The starting design is a 118-residue nanobody (VHH), modelled on a largely helical face of ribonuclease VapC from Planctomycetota. All structures and effects described here are computational predictions, and binding has not been measured. Residues are numbered sequentially along each chain, not by an antibody scheme.

Target: MTRRYLLDSGPASDFLFKRKGVDQRVERIKRAGAKIGICIPVLGEILGGLEASASRVASLALARRYLGKLVCWPYDRAAAQEYGRIFAELKKRGRIIQQIDTQIAAIALTLGDCTVVSYDGGLAGVPGLTVENWS

Starting design: QVQLVQSGGGLVQAGGSLRLSCAASVRIESIPIMGWYRQAPGKQRELVADILDDGETIYADSGKGRFTISRDNAKNTVYLQMNRLKPEDTAVYYCHAPDSRGFFSNAWGQGTQVTVSS

A model of the two together, with the target as the first chain:
Amino acid sequence: MTRRYLLDSGPASDFLFKRKGVDQRVERIKRAGAKIGICIPVLGEILGGLEASASRVASLALARRYLGKLVCWPYDRAAAQEYGRIFAELKKRGRIIQQIDTQIAAIALTLGDCTVVSYDGGLAGVPGLTVENWS
Amino acid sequence: QVQLVQSGGGLVQAGGSLRLSCAASVRIESIPIMGWYRQAPGKQRELVADILDDGETIYADSGKGRFTISRDNAKNTVYLQMNRLKPEDTAVYYCHAPDSRGFFSNAWGQGTQVTVSS
């Protein structure tokens, strides 16, 4: 049983907007004693989307209320070092992925015992990374 | 995908009242934000009111004090009560909710005309 779940932007958005039962899964995971959250790069993507949304004020109010229920892991020096290792390995294999996905993978691998939740299949190719798709 | 079906609207004299209704194709308890927007001829669509899943409401200045947004979970419907209507409230009114299919997707109702005569 994994001890940490790191939500990519898609699942994090589904948490905020009560889509695909993600809000209920988050509650079950927390009750089981695991940590669940986002990371700073994902937070930036979420806030950018909310600032651009039709219901900007209401969406930011929603985020303020519900993001506090999630851990928010930093993108620190250790994660940046892991990023470099992942990038070089993926480049050797001809499988470069988006920068934010590499940052998410780097943070997850730095934390250890961490499953990334994502709808994108590209993260599955990162060596050592555990990925679940909750769609 | 969320579908929004509006009812209400029409012609009313200044000072009168109207109630707009918006029924959702999914349970509104699962929709964290619903709201009303309006678009007058030659103008951009603008916020009228939003209501959050906990009942918190947000109103644009133009209708503040005269308009009330509410949710009725049993009827799966959101309402906009508009009192003391003015000619400048004349517009097409749209119900809105975030769409379940994406980050920035939106579901819009079909629109309903509100015309306020002097």

In CDR1, P32 and I33 rest against target F17, A58, S59 and L62. CDR2 covers target V57 and A58, while its D53 and D54 form salt bridges with target R65, and D53 also engages K18 and Y66. CDR3 meets target S13, F17, R19, I46 and G49, and framework Y37 hydrogen-bonds to the backbone of target A54. Each mutant is made from, and compared with, the working design, meaning the best so far.

## Mutant 1

The edit is P to N at position 32, where the CDR1 proline lies against target F17 and L62. It is expected to reduce affinity. The asparagine keeps both neighbors, reaches target K18 and hydrogen-bonds to the backbone of L16. That bond may not make up for losing a rigid, nonpolar ring beside hydrophobic side chains. P32 stays.

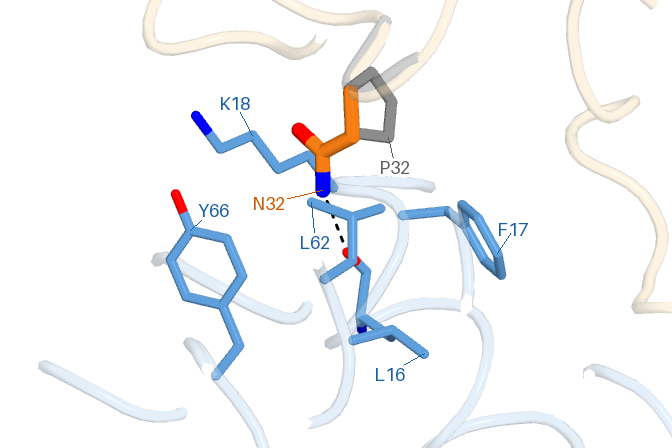
P to N at position 32 near target L16, F17, K18 and L62, with the old side chain gray, the new one orange and target residues blue. Dashes in these pictures mark polar contacts in a single prediction; the text counts only contacts that most of the models share.

## Mutant 2

S to N at position 30 alters a CDR1 residue that only grazes target F17 and K18. Predicted affinity is essentially unchanged. The asparagine is just as peripheral, which probably explains the indifference, although binder D54 no longer lies against target R65. The edit is not kept.

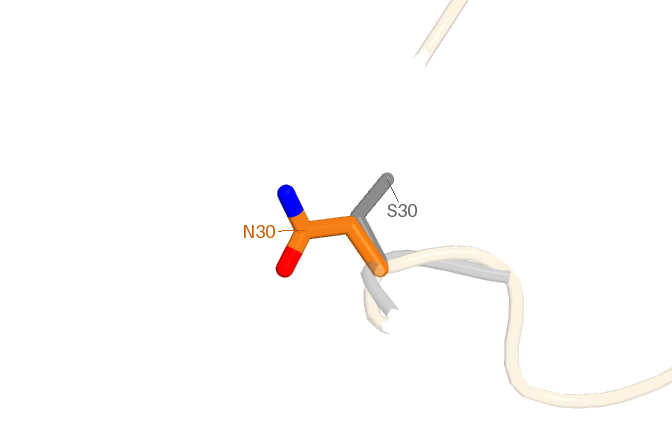
S to N at position 30, with no target residue near enough to be drawn.

## Mutant 3

This mutant combines S to D at position 100 with F to P at position 103, both in CDR3. The serine touches target R19, and the phenylalanine sits on target S13 and I46. The predicted effect is positive.

D100 stays against R19, where a negative charge is plausible, though no salt bridge appears. P103 only brushes S13 and R19, but neighboring binder F104 gains contact with target F17, I46 and L50. The proline may shape the loop and free room for that ring. Neither edit is tested alone, and both enter the working design.

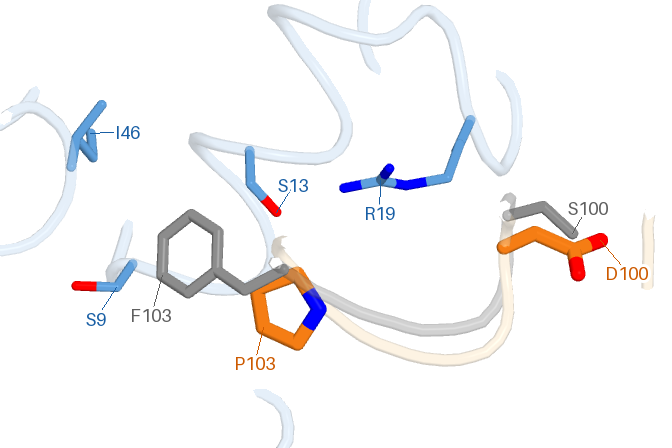
S to D at position 100 and F to P at position 103, with target S9, S13, R19 and I46.

## Mutant 4

The edits are I to N at position 33 in CDR1 and L to R at position 52 in CDR2. The isoleucine contacts target A58, S59 and L62, and the leucine A58 and A61. Together the edits are expected to reduce affinity sharply. N33 hardly reaches the helix, R52 brings a positive charge close to target R65, and binder I58 loses its hold on target V57 and A58. Lost hydrophobic packing and charge repulsion could both contribute. The pair is dropped.

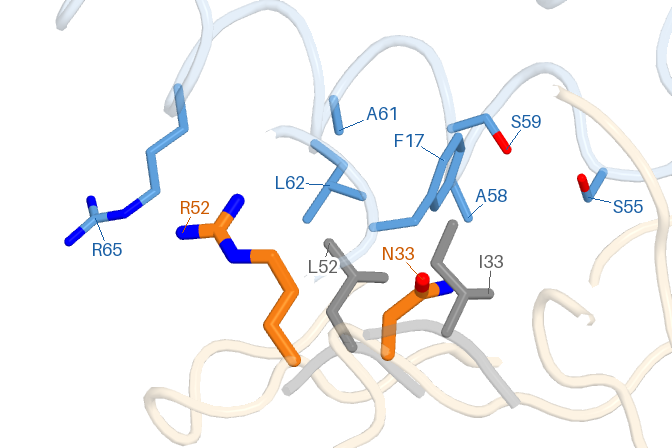
I to N at position 33 and L to R at position 52, with target A58, S59, A61, L62 and R65.

## Mutant 5

In CDR3, N to F at position 106 replaces a residue in marginal contact with target A54. This is expected to enhance affinity. The ring settles against target A54 and S55. Binder Y37 shifts its hydrogen bond from the backbone of A54 to that of S55, and binder D50 and H96 also bond to S55. The ring seems to seat this target loop among polar partners, outweighing the lost contacts of binder D100 with R19 and F104 with F17. F106 joins the working design.

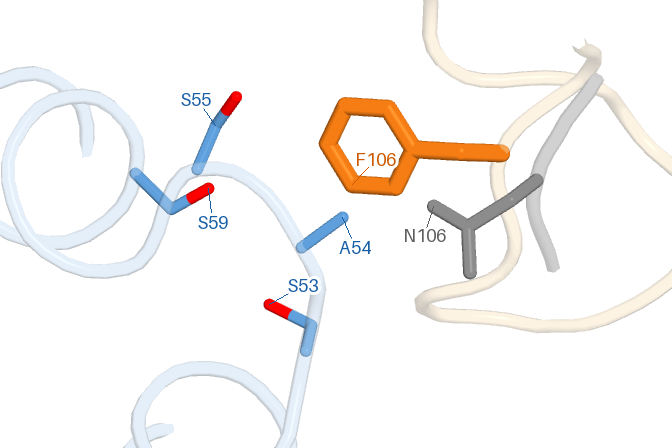
N to F at position 106, with target S53, A54, S55 and S59.

## Mutant 6

D to Y at position 50 in CDR2 is paired with F to L at position 106. The aspartate hydrogen-bonds to target S55 and touches A58, while the phenylalanine covers A54 and S55. The predicted effect is strongly negative. Y50 retains only A58, L106 retains only S55, and the bond from binder Y37 to the S55 backbone disappears. Both edits appear to disturb the arrangement around this loop, and neither is kept.

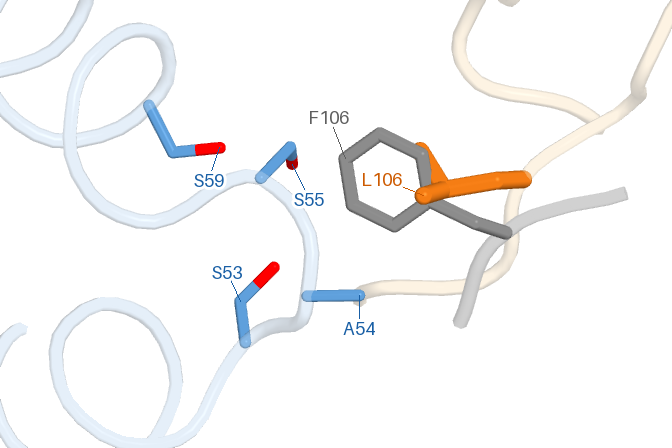
F to L at position 106, with target S53, A54, S55 and S59.

## Mutant 7

Here the edits are S to Q at position 30, on the fringe of target F17 and K18, and D to F at position 50, the partner of target S55 and A58. Affinity is expected to fall. Q30 remains peripheral. F50 touches A58 but cannot hydrogen-bond to S55, and binder I33 and L52 lose contact with target S59 and A58, respectively. Position 50 is the likelier cause, although it is not isolated. The working design is unchanged.

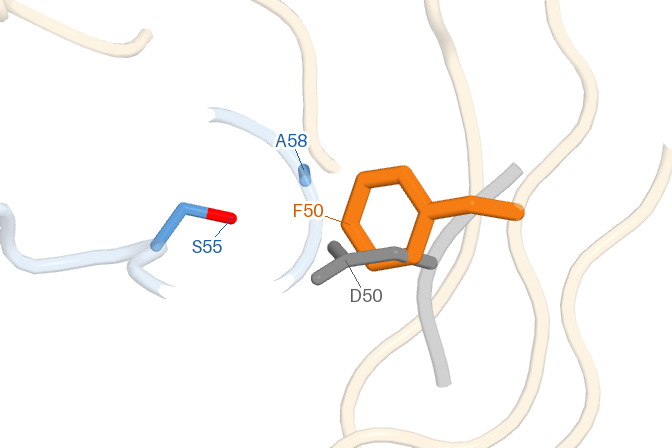
D to F at position 50, with target S55 and A58.

## Mutant 8

I to F at position 58 in CDR2 accompanies F to H at position 106. The isoleucine lies on target V57 and A58, and the phenylalanine on A54 and S55. The predicted effect is about neutral. F58 extends to target A61 and H106 keeps A54, while binder I33 loses S59 and L62. Histidine may partly stand in for the flat phenyl ring, or gains and losses may cancel. Neither edit is adopted.

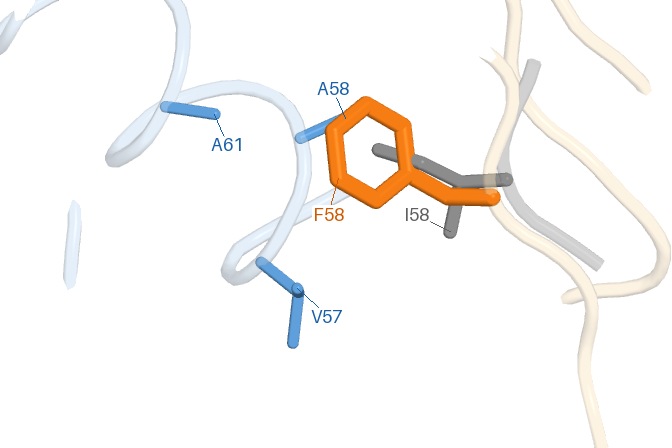
I to F at position 58, with target V57, A58 and A61.

## Mutant 9

This mutant carries P to E at position 103 and F to Y at position 104. In the working design, the proline's backbone hydrogen-bonds to target R19, and the phenylalanine nestles against S13, I46, G49 and L50. The pair is expected to reduce affinity.

E103 preserves the backbone bond and touches S13. Y104 trades I46 for F17, and binder Y37 and D50 lose their bonds to target S55. A looser loop or a hydroxyl in a mostly nonpolar site could be responsible. Both edits are set aside.

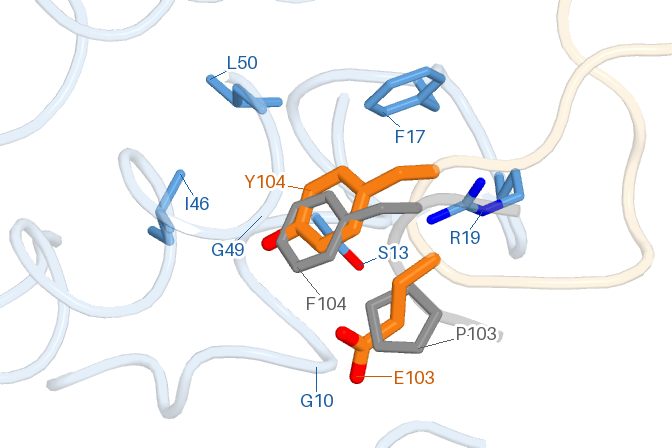
P to E at position 103 and F to Y at position 104, with target S13, F17, R19, I46, G49 and L50.

## Mutant 10

P to F at position 103 and F to N at position 106 restore starting residues at sites that contact target R19 and the A54–S55 loop, respectively. A large loss of affinity is predicted. F103 rests on target S9 and S13 without the backbone bond to R19. N106 scarcely reaches A54, and binder Y37, D50 and H96 all release S55. This reverses the changes around S55 in mutant 5, supporting a role for the ring at position 106. The reversions are discarded.

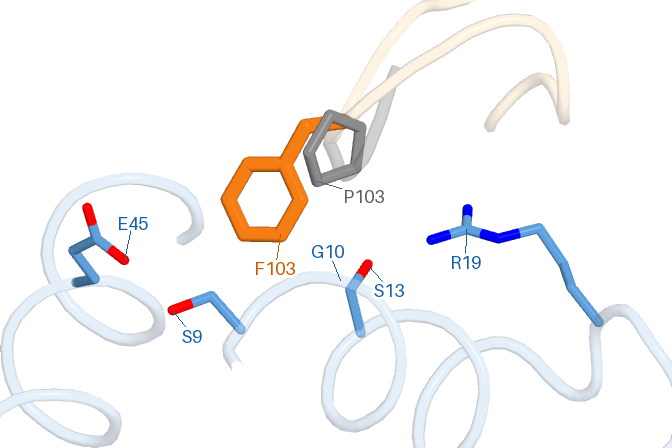
P to F at position 103, with target S9, S13, R19 and E45.

## Mutant 11

The edit is P to L at position 98, a CDR3 residue lying against target F17. The predicted effect is negative and large. Leucine still touches F17, but the backbone bond to target R19 moves from binder P103 to G102, binder F104 leaves S13 and meets F17, and framework W108 loses A54. The proline probably matters for the shape of CDR3, beyond its own contact. It is retained.

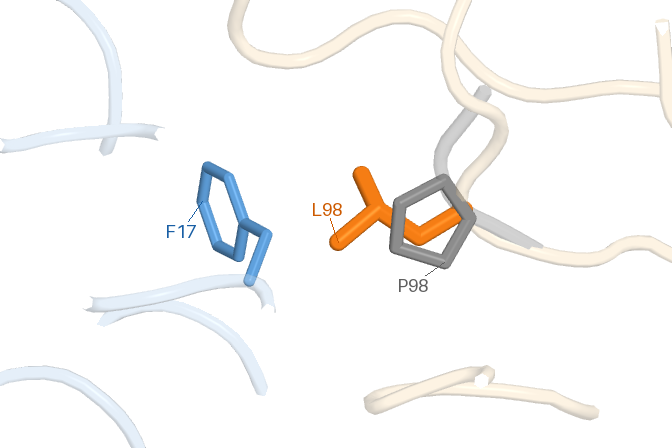
P to L at position 98, with target F17.

## Mutant 12

L to P at position 52 is combined with F to S at position 106. The leucine contacts target A58, and the phenylalanine A54 and S55. These edits are expected to reduce affinity greatly. P52 has no stable target contact, S106 merely skims A54, and binder Y37 and D50 lose their bonds to S55. Target Y66 also switches partners from binder D53 to D54, suggesting that proline distorts CDR2. Neither edit is carried forward.

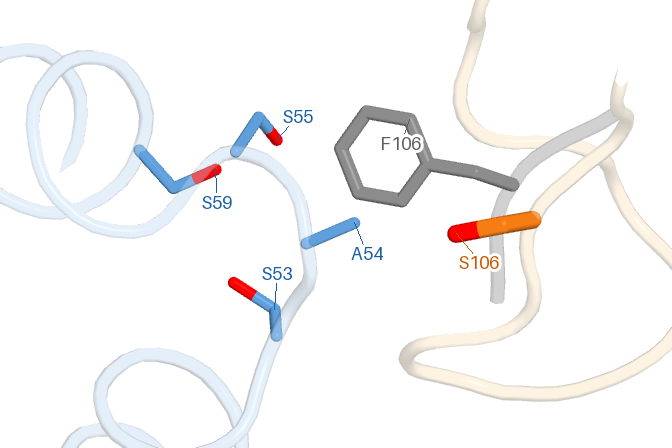
F to S at position 106, with target S53, A54, S55 and S59.

## Mutant 13

The edits are D to S at position 100, now only lightly touching target R19, and F to D at position 106, over target A54 and S55. The predicted effect is negative. S100 regains closer contact with R19, but D106 makes little contact with A54, and binder Y37, D50 and H96 again release S55. This resembles the other small polar residues at position 106, so the missing ring is the likelier cause. The working design stands.

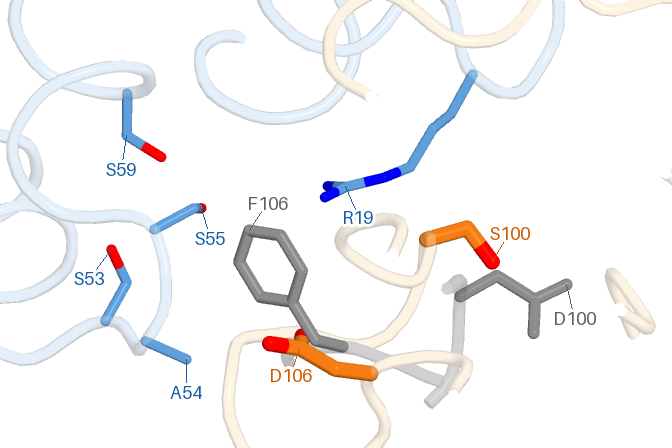
D to S at position 100 and F to D at position 106, with target R19, A54 and S55.

## Mutant 14

I to V at position 58 shortens the side chain that meets target V57 and A58. No appreciable change in affinity is expected. Valine reaches the same residues, so the extra carbon of isoleucine appears dispensable. The working design keeps I58.

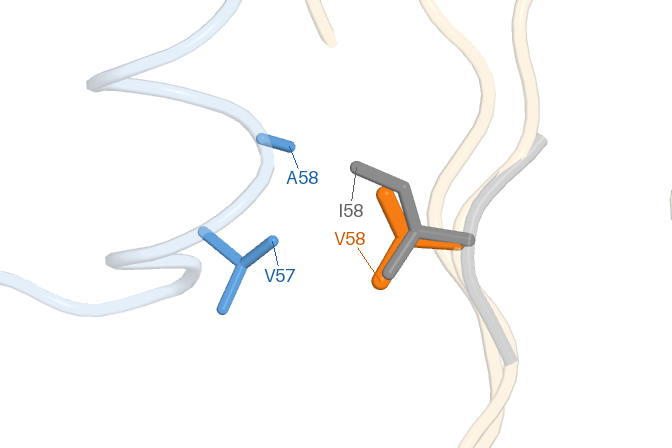
I to V at position 58, with target V57 and A58.

## Mutant 15

I to V at position 58, beside target V57 and A58, returns together with F to L at position 104, which contacts target S13, I46, G49 and L50. This mutant is expected to reduce affinity. V58 holds its contacts, whereas L104 keeps G49 and L50, gains F17 and loses S13 and I46. Because the valine alone is neutral, the loss probably comes from leucine filling the site less fully. The mutant is not retained.

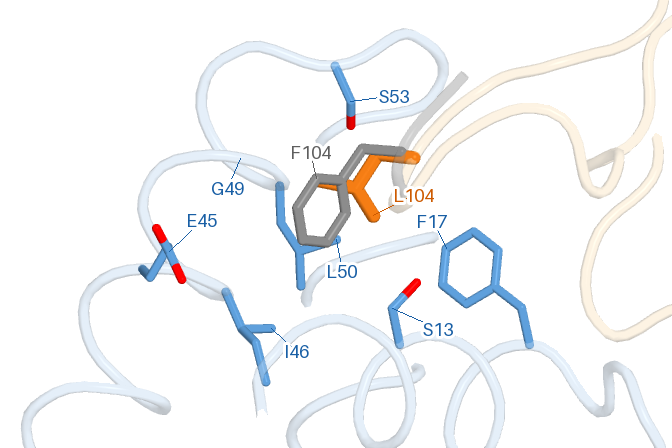
F to L at position 104, with target S13, F17, I46, G49 and L50.

## Mutant 16

D to S at position 53 in CDR2 comes with F to L at position 106. The aspartate forms salt bridges with target K18 and R65 and a hydrogen bond with Y66, and the phenylalanine covers A54 and S55. The predicted effect is strongly negative. The mutant cannot be placed reliably on the target, so its contacts are unknown. Losing the charge may matter, but leucine at position 106 also features in unfavorable mutant 6, and the effects cannot be separated. Both edits are rejected.

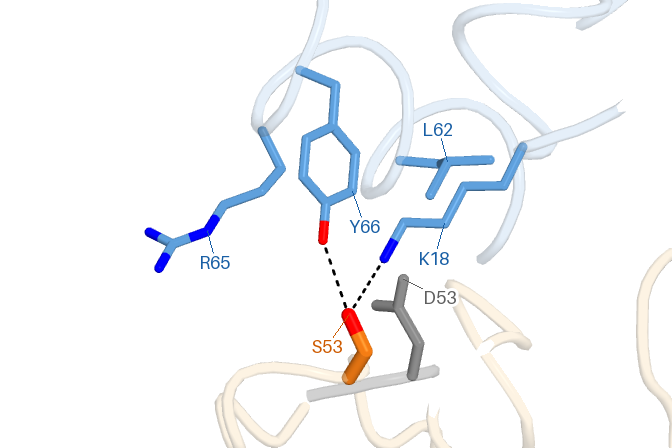
D to S at position 53, with target K18, L62, R65 and Y66.

## The final design and the target's preferences

The best design overall is mutant 5, carrying S to D at position 100, F to P at position 103 and N to F at position 106. Its interface is modelled with confidence, and its predicted affinity is much higher than that of the starting design.

Final design: QVQLVQSGGGLVQAGGSLRLSCAASVRIESIPIMGWYRQAPGKQRELVADILDDGETIYADSGKGRFTISRDNAKNTVYLQMNRLKPEDTAVYYCHAPDDRGPFSFAWGQGTQVTVSS

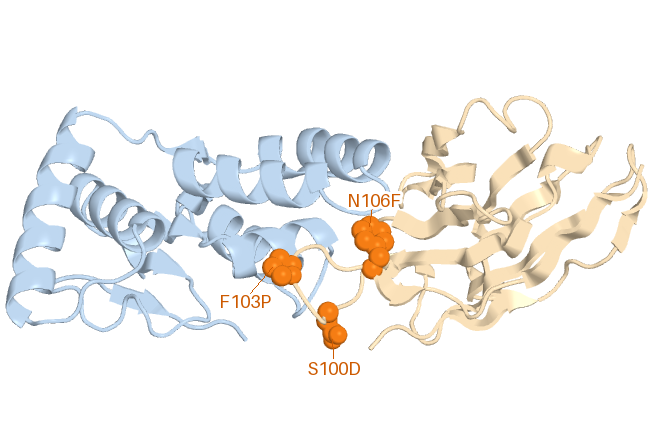
The final complex, with the target pale blue, the binder pale orange and side chains that differ from the start as orange spheres.

The predictions favor an aromatic ring at binder position 106 against target A54 and S55, with Y37, D50 and H96 hydrogen-bonding to S55. They also favor F104 against target I46, G49 and L50, prolines at positions 32 and 98 beside target F17, and the pairing of D100 with P103 near target R19. Nonpolar I33 and L52 appear to suit the helix around target A58, while acidic D53, D54 and E56 complement target R65, with D53 also reaching K18. Binder position 30 tolerates asparagine, and position 58 valine.

The predictions argue against asparagine at position 32 and leucine at position 98. Evidence mostly from paired edits also disfavors small polar residues or leucine at 106, bulky rings at 50, tyrosine or leucine at 104, asparagine at 33, proline at 52, and adding positive or removing negative charge near target R65.